Q: The target is the transcriptional regulator MraZ from Litoribacter, possibly one domain of it: MANFLSTFECKLDAKGRLVLPAKFKAALPEVQGGELILNLDKSGCVEIHVANDYQRRIGAKISNLDEFDPKAKALRRVLMARVSEVELDSAGRMLVPKNVLVHAGIDREAVLVGVGRYIEMWSPERFKESQNSLSEEEEAELIAKYLSQ

The starting antibody Fv, with each chain numbered sequentially, is: VH: DVQLQESGPSLVKPSQTLSLTCSVTGDSVAFGQWSWIRKFPGNRLEYMGYVFGEELTIYNPSLKSRISITRDTSKNQYYLDLNSVTTEDTATYYCANLFGFYWGQGTLVTVSA VL: DIVLTQSPATLSVTPGNSVSLSCRASQSVNSFLHWYQQKSHESPRLLIKAASSRASGIPSRFSGSGSGTDFTLSINSVETEDFGMYFCQQQGSAPYTFGGGTKLEIK

Predicted complex (target, then binder):
Amino acid sequence: MANFLSTFECKLDAKGRLVLPAKFKAALPEVQGGELILNLDKSGCVEIHVANDYQRRIGAKISNLDEFDPKAKALRRVLMARVSEVELDSAGRMLVPKNVLVHAGIDREAVLVGVGRYIEMWSPERFKESQNSLSEEEEAELIAKYLSQ
Amino acid sequence: DVQLQESGPSLVKPSQTLSLTCSVTGDSVAFGQWSWIRKFPGNRLEYMGYVFGEELTIYNPSLKSRISITRDTSKNQYYLDLNSVTTEDTATYYCANLFGFYWGQGTLVTVSA
Amino acid sequence: DIVLTQSPATLSVTPGNSVSLSCRASQSVNSFLHWYQQKSHESPRLLIKAASSRASGIPSRFSGSGSGTDFTLSINSVETEDFGMYFCQQQGSAPYTFGGGTKLEIK
Repeated sequence: MANFLSTFECKLDAKGRLVLPAKFKAALPEVQGGELILNLDKSGCVEIHVANDYQRRIGAKISNLDEFDPKAKALRRVLMARVSEVELDSAGRMLVPKNVLVHAGIDREAVLVGVGRYIEMWSPERFKESQNSLSEEEEAELIAKYLSQ
Repeated sequence: DVQLQESGPSLVKPSQTLSLTCSVTGDSVAFGQWSWIRKFPGNRLEYMGYVFGEELTIYNPSLKSRISITRDTSKNQYYLDLNSVTTEDTATYYCANLFGFYWGQGTLVTVSA
Repeated sequence: DIVLTQSPATLSVTPGNSVSLSCRASQSVNSFLHWYQQKSHESPRLLIKAASSRASGIPSRFSGSGSGTDFTLSINSVETEDFGMYFCQQQGSAPYTFGGGTKLEIK
């Protein structure tokens, strides 16, 4: 399983392509194709997943939603509408779809954050604000709640 | 230092096309989102739209059939064309980059016979 | 389109007093909301970016709070140069939108 760590600042060219940081590319499984899934997160970032890992963990759960429950069908549609496939080219670049860049508020620069199983892609300004989302006290409380056990 | 400067006519007749130019220094219009905003009499601001890269434009739906925003990277300029204007299009027009928070000084355009 | 509703439309205040201006979004914009001040015949002046981050050169009496749909601009100890129009602007979902504005005027 891929384990993405570290934070990188990346620039996009005028066509919306970016070079995946070498450390993230090296952490990809040896599966041919370099297929990635982009998921539009409600926080205003984009999640970048290894396609096979996404299908195994998340895609299977979505496929198992009750086909006859109207709310489950609506949920499947909402979730799948946020998903795009992309491939790395031979230079390790990916073309980020324009709707994905618009969703994330990215104009020319992105911050890529390895969060273990996937990568988060943020605009620099939104990333800075996400780092301010927890007070020092709230952070300490959450650390005690989730990480001390 | 990034600077934006609007230029174009201050008076346009009804049914004509309003055409404005934004000249940019200190940054490149090839990258990022480059916007037009207008302020009506009565101090209401309206976001008109942007151009982003080579092919993406996003327009306010109320203007979609009349508006065009384009760019020229060799001159480092971007443009507003608003077709079929009426007196209701009288406003101060601003060019802006809303990610760097740079605004032009604004140019008043009056639409009258 | 995301509608931003500002209240009150007009706020009369005696200099030295504190005020709060409200901006409500029709759907979540996370923290991607900006506050501007605009005086007559001037370009909008950025006060607060991303809900709570004071822009460079803005006095500490200005502060912003909120996330999601409900946002507040607070001005502690209003000064005479603070009178004018205040707009919120969302940058979470294109096309971006402005609120209708709050006029801050001397009481």

A: All structures and binding outcomes here are predictions, with no experimental measurements behind them.

Q: Does VL Q91H reduce binding to the target?

A: Yes, it reduces predicted binding. The glutamine in CDR-L3 hydrogen-bonds through its backbone to target R126. The histidine variant cannot be placed reliably, so the cause is unclear.

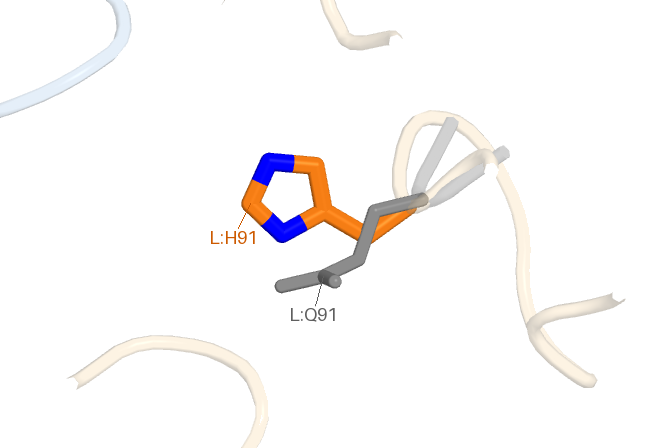
VL Q91H is overlaid on the earlier pose, old side chain gray and new orange, with no target residue near enough to appear in blue. The close-ups each come from a single predicted structure, whose polar contacts are dashed; the text goes by what most predictions agree on, which may be fewer bonds.

Q: Does VH Q33R strengthen the hold on the target?

A: No, predicted binding gets weaker. The CDR-H1 glutamine only grazes target I106 and D107. Arginine might seem a natural partner for that aspartate, but no dependable binding geometry emerges.

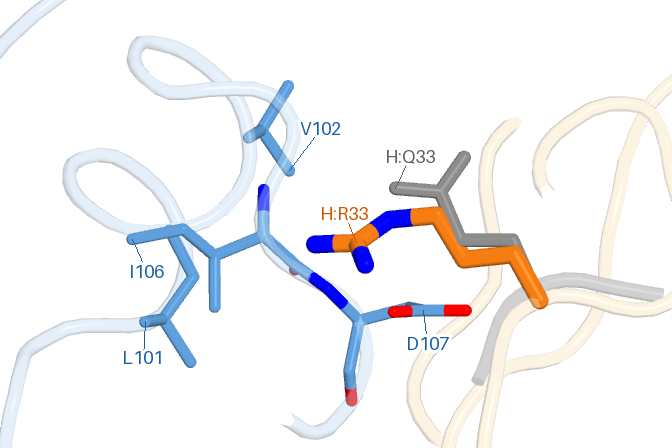
VH Q33R is overlaid on the earlier pose beside target L101, V102, I106 and D107.

Q: Is the VH F52V design a stronger binder than the incumbent?

A: No, it is predicted to be weaker. The CDR-H2 phenylalanine rests against target L101 and D107. Valine may be too short to replace the ring, though its placement is uncertain.

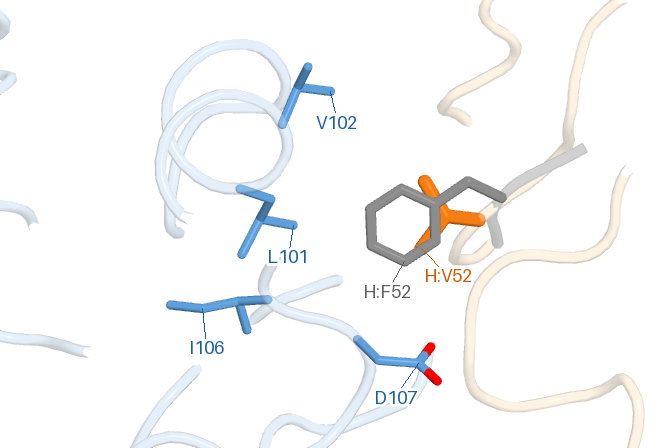
VH F52V is shown with target L101, V102, I106 and D107.

Q: Compared with the incumbent, does VH F99M improve binding?

A: No, predicted binding declines. This CDR-H3 ring lies against target G105 and D107. A flat side chain may suit that loop better than flexible methionine, but the variant's contacts are unresolved.

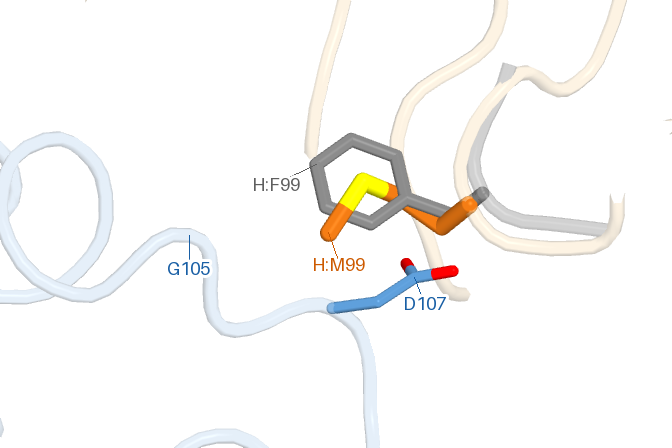
VH F99M is shown with target G105 and D107.

Q: Does VL N30R reduce binding?

A: Yes, in the prediction it does. The CDR-L1 asparagine hydrogen-bonds to the backbone of target K42, and there is no trustworthy pose to show what arginine does instead.

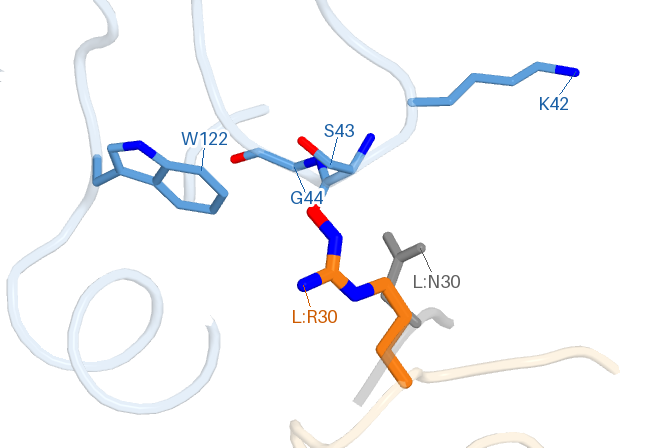
VL N30R is shown with target K42, S43, G44 and W122.

Q: Does VH L56I strengthen the hold?

A: No, predicted binding stays roughly where it was. Either isomer at this CDR-H2 position leans on target K98, and VH F52 gains contact with target I106 without evident benefit. The starting design remains the incumbent.

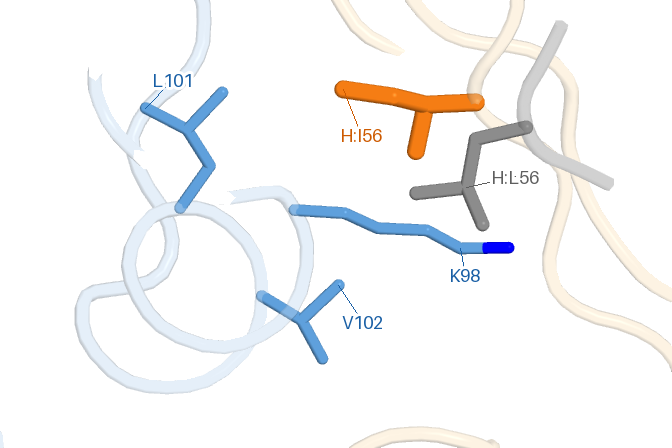
VH L56I is shown with target K98, L101 and V102.

Q: Is the VL G92W design a stronger binder?

A: Yes, it is predicted to be stronger, and it becomes the incumbent. Glycine in CDR-L3 only brushes target H103 and R126, whereas tryptophan packs against G44 and R126 and bonds to R126 through its own backbone.

VL F32 also gains packing on target E125 and E129. The added aromatic contact plausibly outweighs two losses: the VL Q91 bond to target R126 and VH F99 packing on target G105.

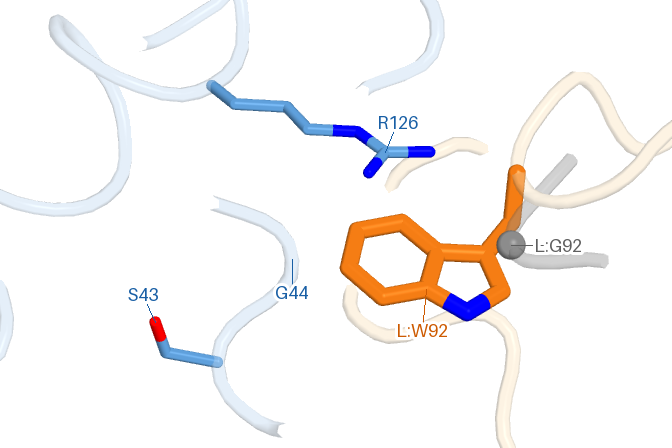
VL G92W is shown with target S43, G44 and R126.

Q: Against this incumbent, does VH G100R improve binding?

A: No, predicted binding is on a par, so glycine stays. It has no lasting target contact from CDR-H3, while arginine lies against target R108, bringing two positive charges together. VH Q33 loses its bond to target I106 and packing on D107, and VH I58 loses target V102. Gains and costs may cancel.

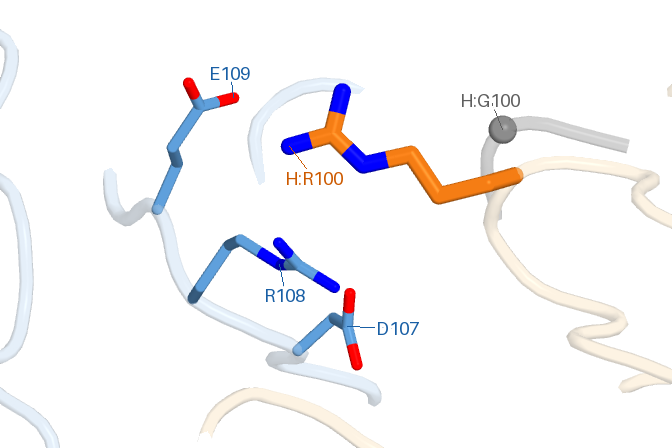
VH G100R is shown with target D107, R108 and E109.

Q: Does VH Q33R reduce binding now that VL W92 is present?

A: Yes, predicted binding drops sharply. Glutamine here bonds to the backbone of target I106, and engages D107 through packing and its own backbone. Arginine may disturb that arrangement in this setting, but its position cannot be established.

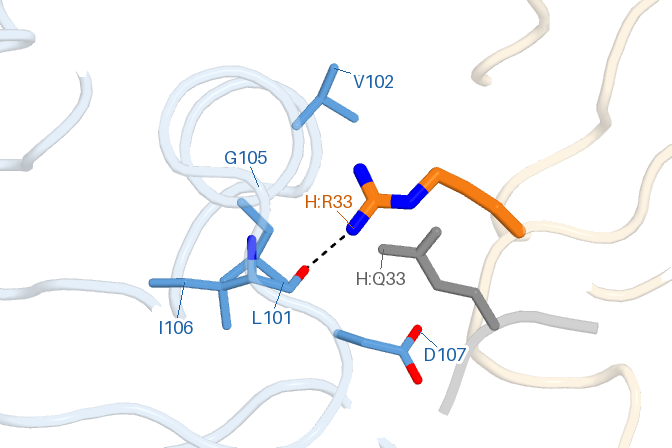
VH Q33R is shown with target L101, I106 and D107.

Q: Does VL N30R strengthen this incumbent's hold?

A: Yes, it strengthens predicted binding and is kept. Asparagine has no stable contact in this design, while the longer arginine reaches the backbone of target S43. The same mutation hurt earlier, perhaps because asparagine then had a bond to lose.

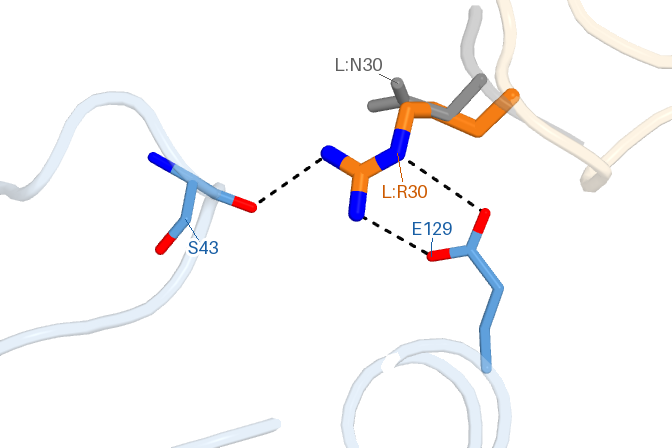
VL N30R is shown with target S43 and E129.

Q: Is a design combining VH Q33R, VL S53T and VL W92G a stronger binder?

A: No, it is predicted to be far weaker, with no reliable pose. It replaces the glutamine bonded to target I106 and D107, removes the tryptophan on target R126, and alters a CDR-L2 serine without steady contacts. Losing the ring plausibly hurts, but the blame cannot be apportioned.

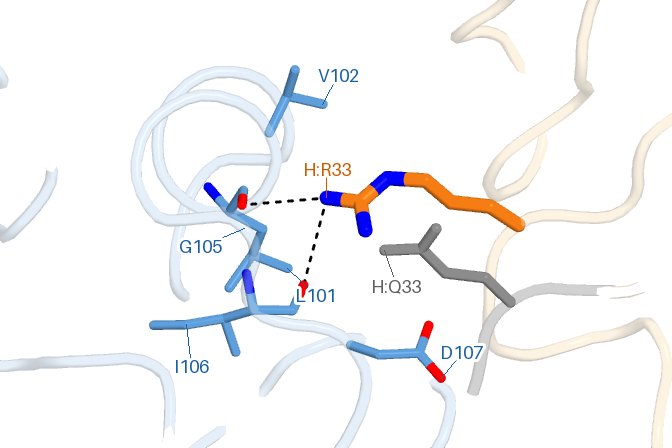
VH Q33R is shown with target L101, I106 and D107.

Q: Compared with the incumbent, does VH A30V improve binding?

A: No, predicted binding declines steeply. The CDR-H1 alanine just skims target A14, and the valine variant has no clear docking arrangement. That light contact does not explain so large a loss.

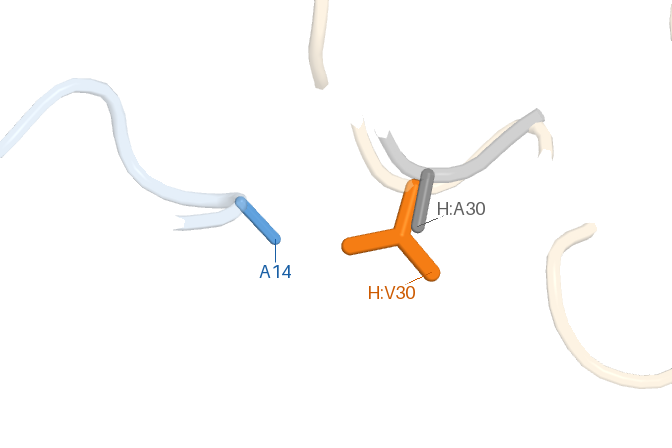
VH A30V is overlaid on the earlier pose beside target A14.

Q: Does VL R30H reduce binding?

A: No, predicted binding holds. Histidine gives up the bond to target S43 and only grazes E129, suggesting that this bond is not essential. The incumbent keeps arginine.

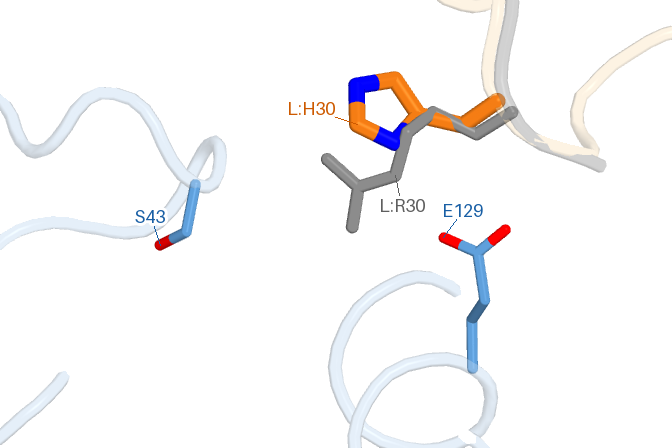
VL R30H is shown with target S43 and E129.

Q: Does VH Y50D strengthen the hold?

A: Yes, it strengthens predicted binding and is carried forward. The CDR-H2 tyrosine scarcely meets target V102, and aspartate makes no persistent target contact, so the contacts leave this gain unexplained.

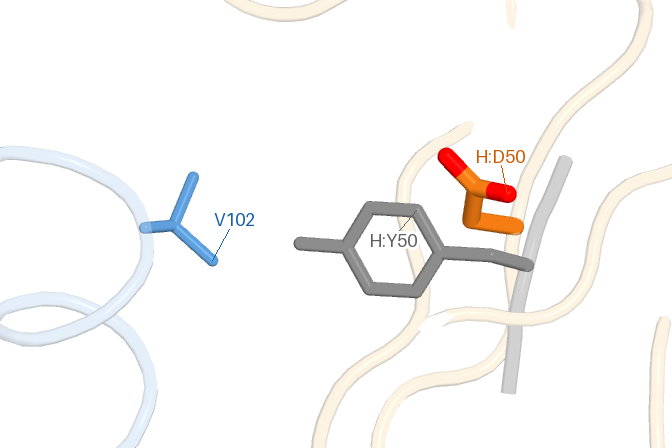
VH Y50D is shown with target V102.

Q: Is a design with VH Q33R, VH G100R and VL A94W a stronger binder?

A: Yes, it is predicted to be stronger, and all three are kept. VH R33 retains glutamine's backbone bond to target D107, adds packing there, and bonds to the backbone of I106. VH R100, where glycine had no steady partner, forms a salt bridge with target E109 while lying against the like-charged R108.

In CDR-L3, VL W94 covers target V102, a hydrophobic residue that alanine hardly reached. VH E54 also gains packing on target K15, and VH F99 on target G105. No single mutation can take the credit, but VH R33 evidently can be accommodated in this company.

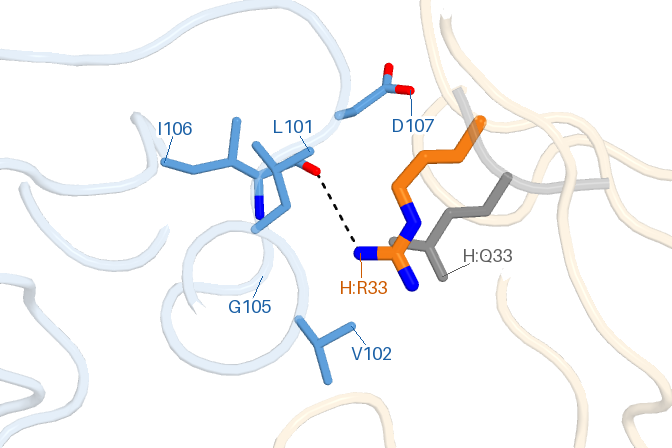
VH Q33R is shown with target L101, I106 and D107.

Q: Against that incumbent, does VH F31S improve binding?

A: Yes, predicted binding improves, and serine is kept. The CDR-H1 phenylalanine packs against target D13, A14 and R108 and makes a backbone bond to R108, which serine merely brushes.

Elsewhere, VH R33 gains a bond to the backbone of target L101, VH R100 switches its salt bridge from target E109 to D107, and VH E54 loses target K15. Removing the ring may let the arginines settle more favorably.

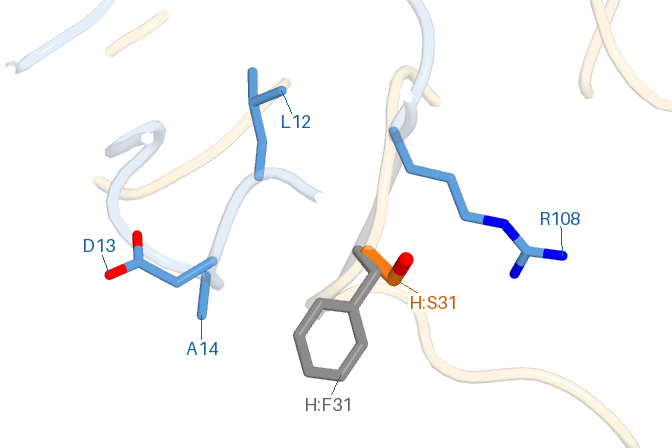
VH F31S is shown with target L12, D13, A14 and R108.

Q: Which design is best overall?

A: The one carrying VH F31S, Q33R, Y50D and G100R with VL N30R, G92W and A94W. It is predicted to bind far better than the start, with a confidently modelled interface: VH: DVQLQESGPSLVKPSQTLSLTCSVTGDSVASGRWSWIRKFPGNRLEYMGDVFGEELTIYNPSLKSRISITRDTSKNQYYLDLNSVTTEDTATYYCANLFRFYWGQGTLVTVSA VL: DIVLTQSPATLSVTPGNSVSLSCRASQSVRSFLHWYQQKSHESPRLLIKAASSRASGIPSRFSGSGSGTDFTLSINSVETEDFGMYFCQQQWSWPYTFGGGTKLEIK

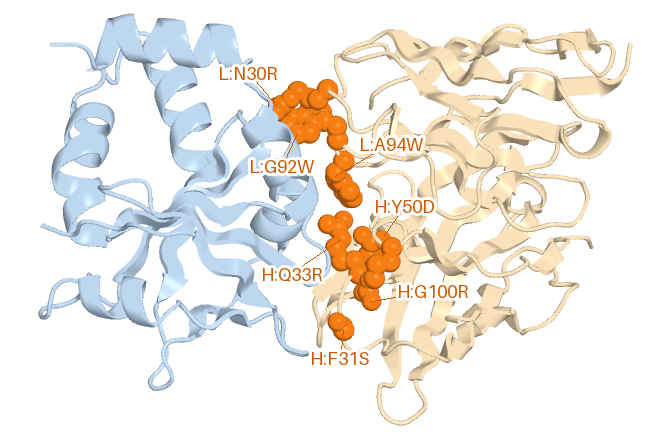
The final complex shows the target in pale blue and the binder in pale orange, with side chains changed from the start as orange spheres.

Q: What does this target want from a binder?

A: The predictions favor aromatic packing on its helices: VL W92 on target R126, VL F32 on E125, R126 and E129, VL W94 on V102, and VH F52 on L101. Aliphatic VH L56 and I58 meet target K98, and isoleucine serves about equally at VH 56.

Along the target loop from G105 to R108, they favor the ring of VH F99 amid polar partners. VH R33 bonds to the target backbone, VH R100 pairs with target D107, and VH D27 with target R108. They also favor small serine at VH 31, aspartate at VH 50, and arginine or histidine at VL 30, near target E129.

They disfavor VH F52V, VH F99M, VH A30V and VL Q91H where tried. The arginines depend on context: VL R30 helps only once VL W92 is present, and VH R33 is favored only alongside VH D50, VH R100 and VL W94.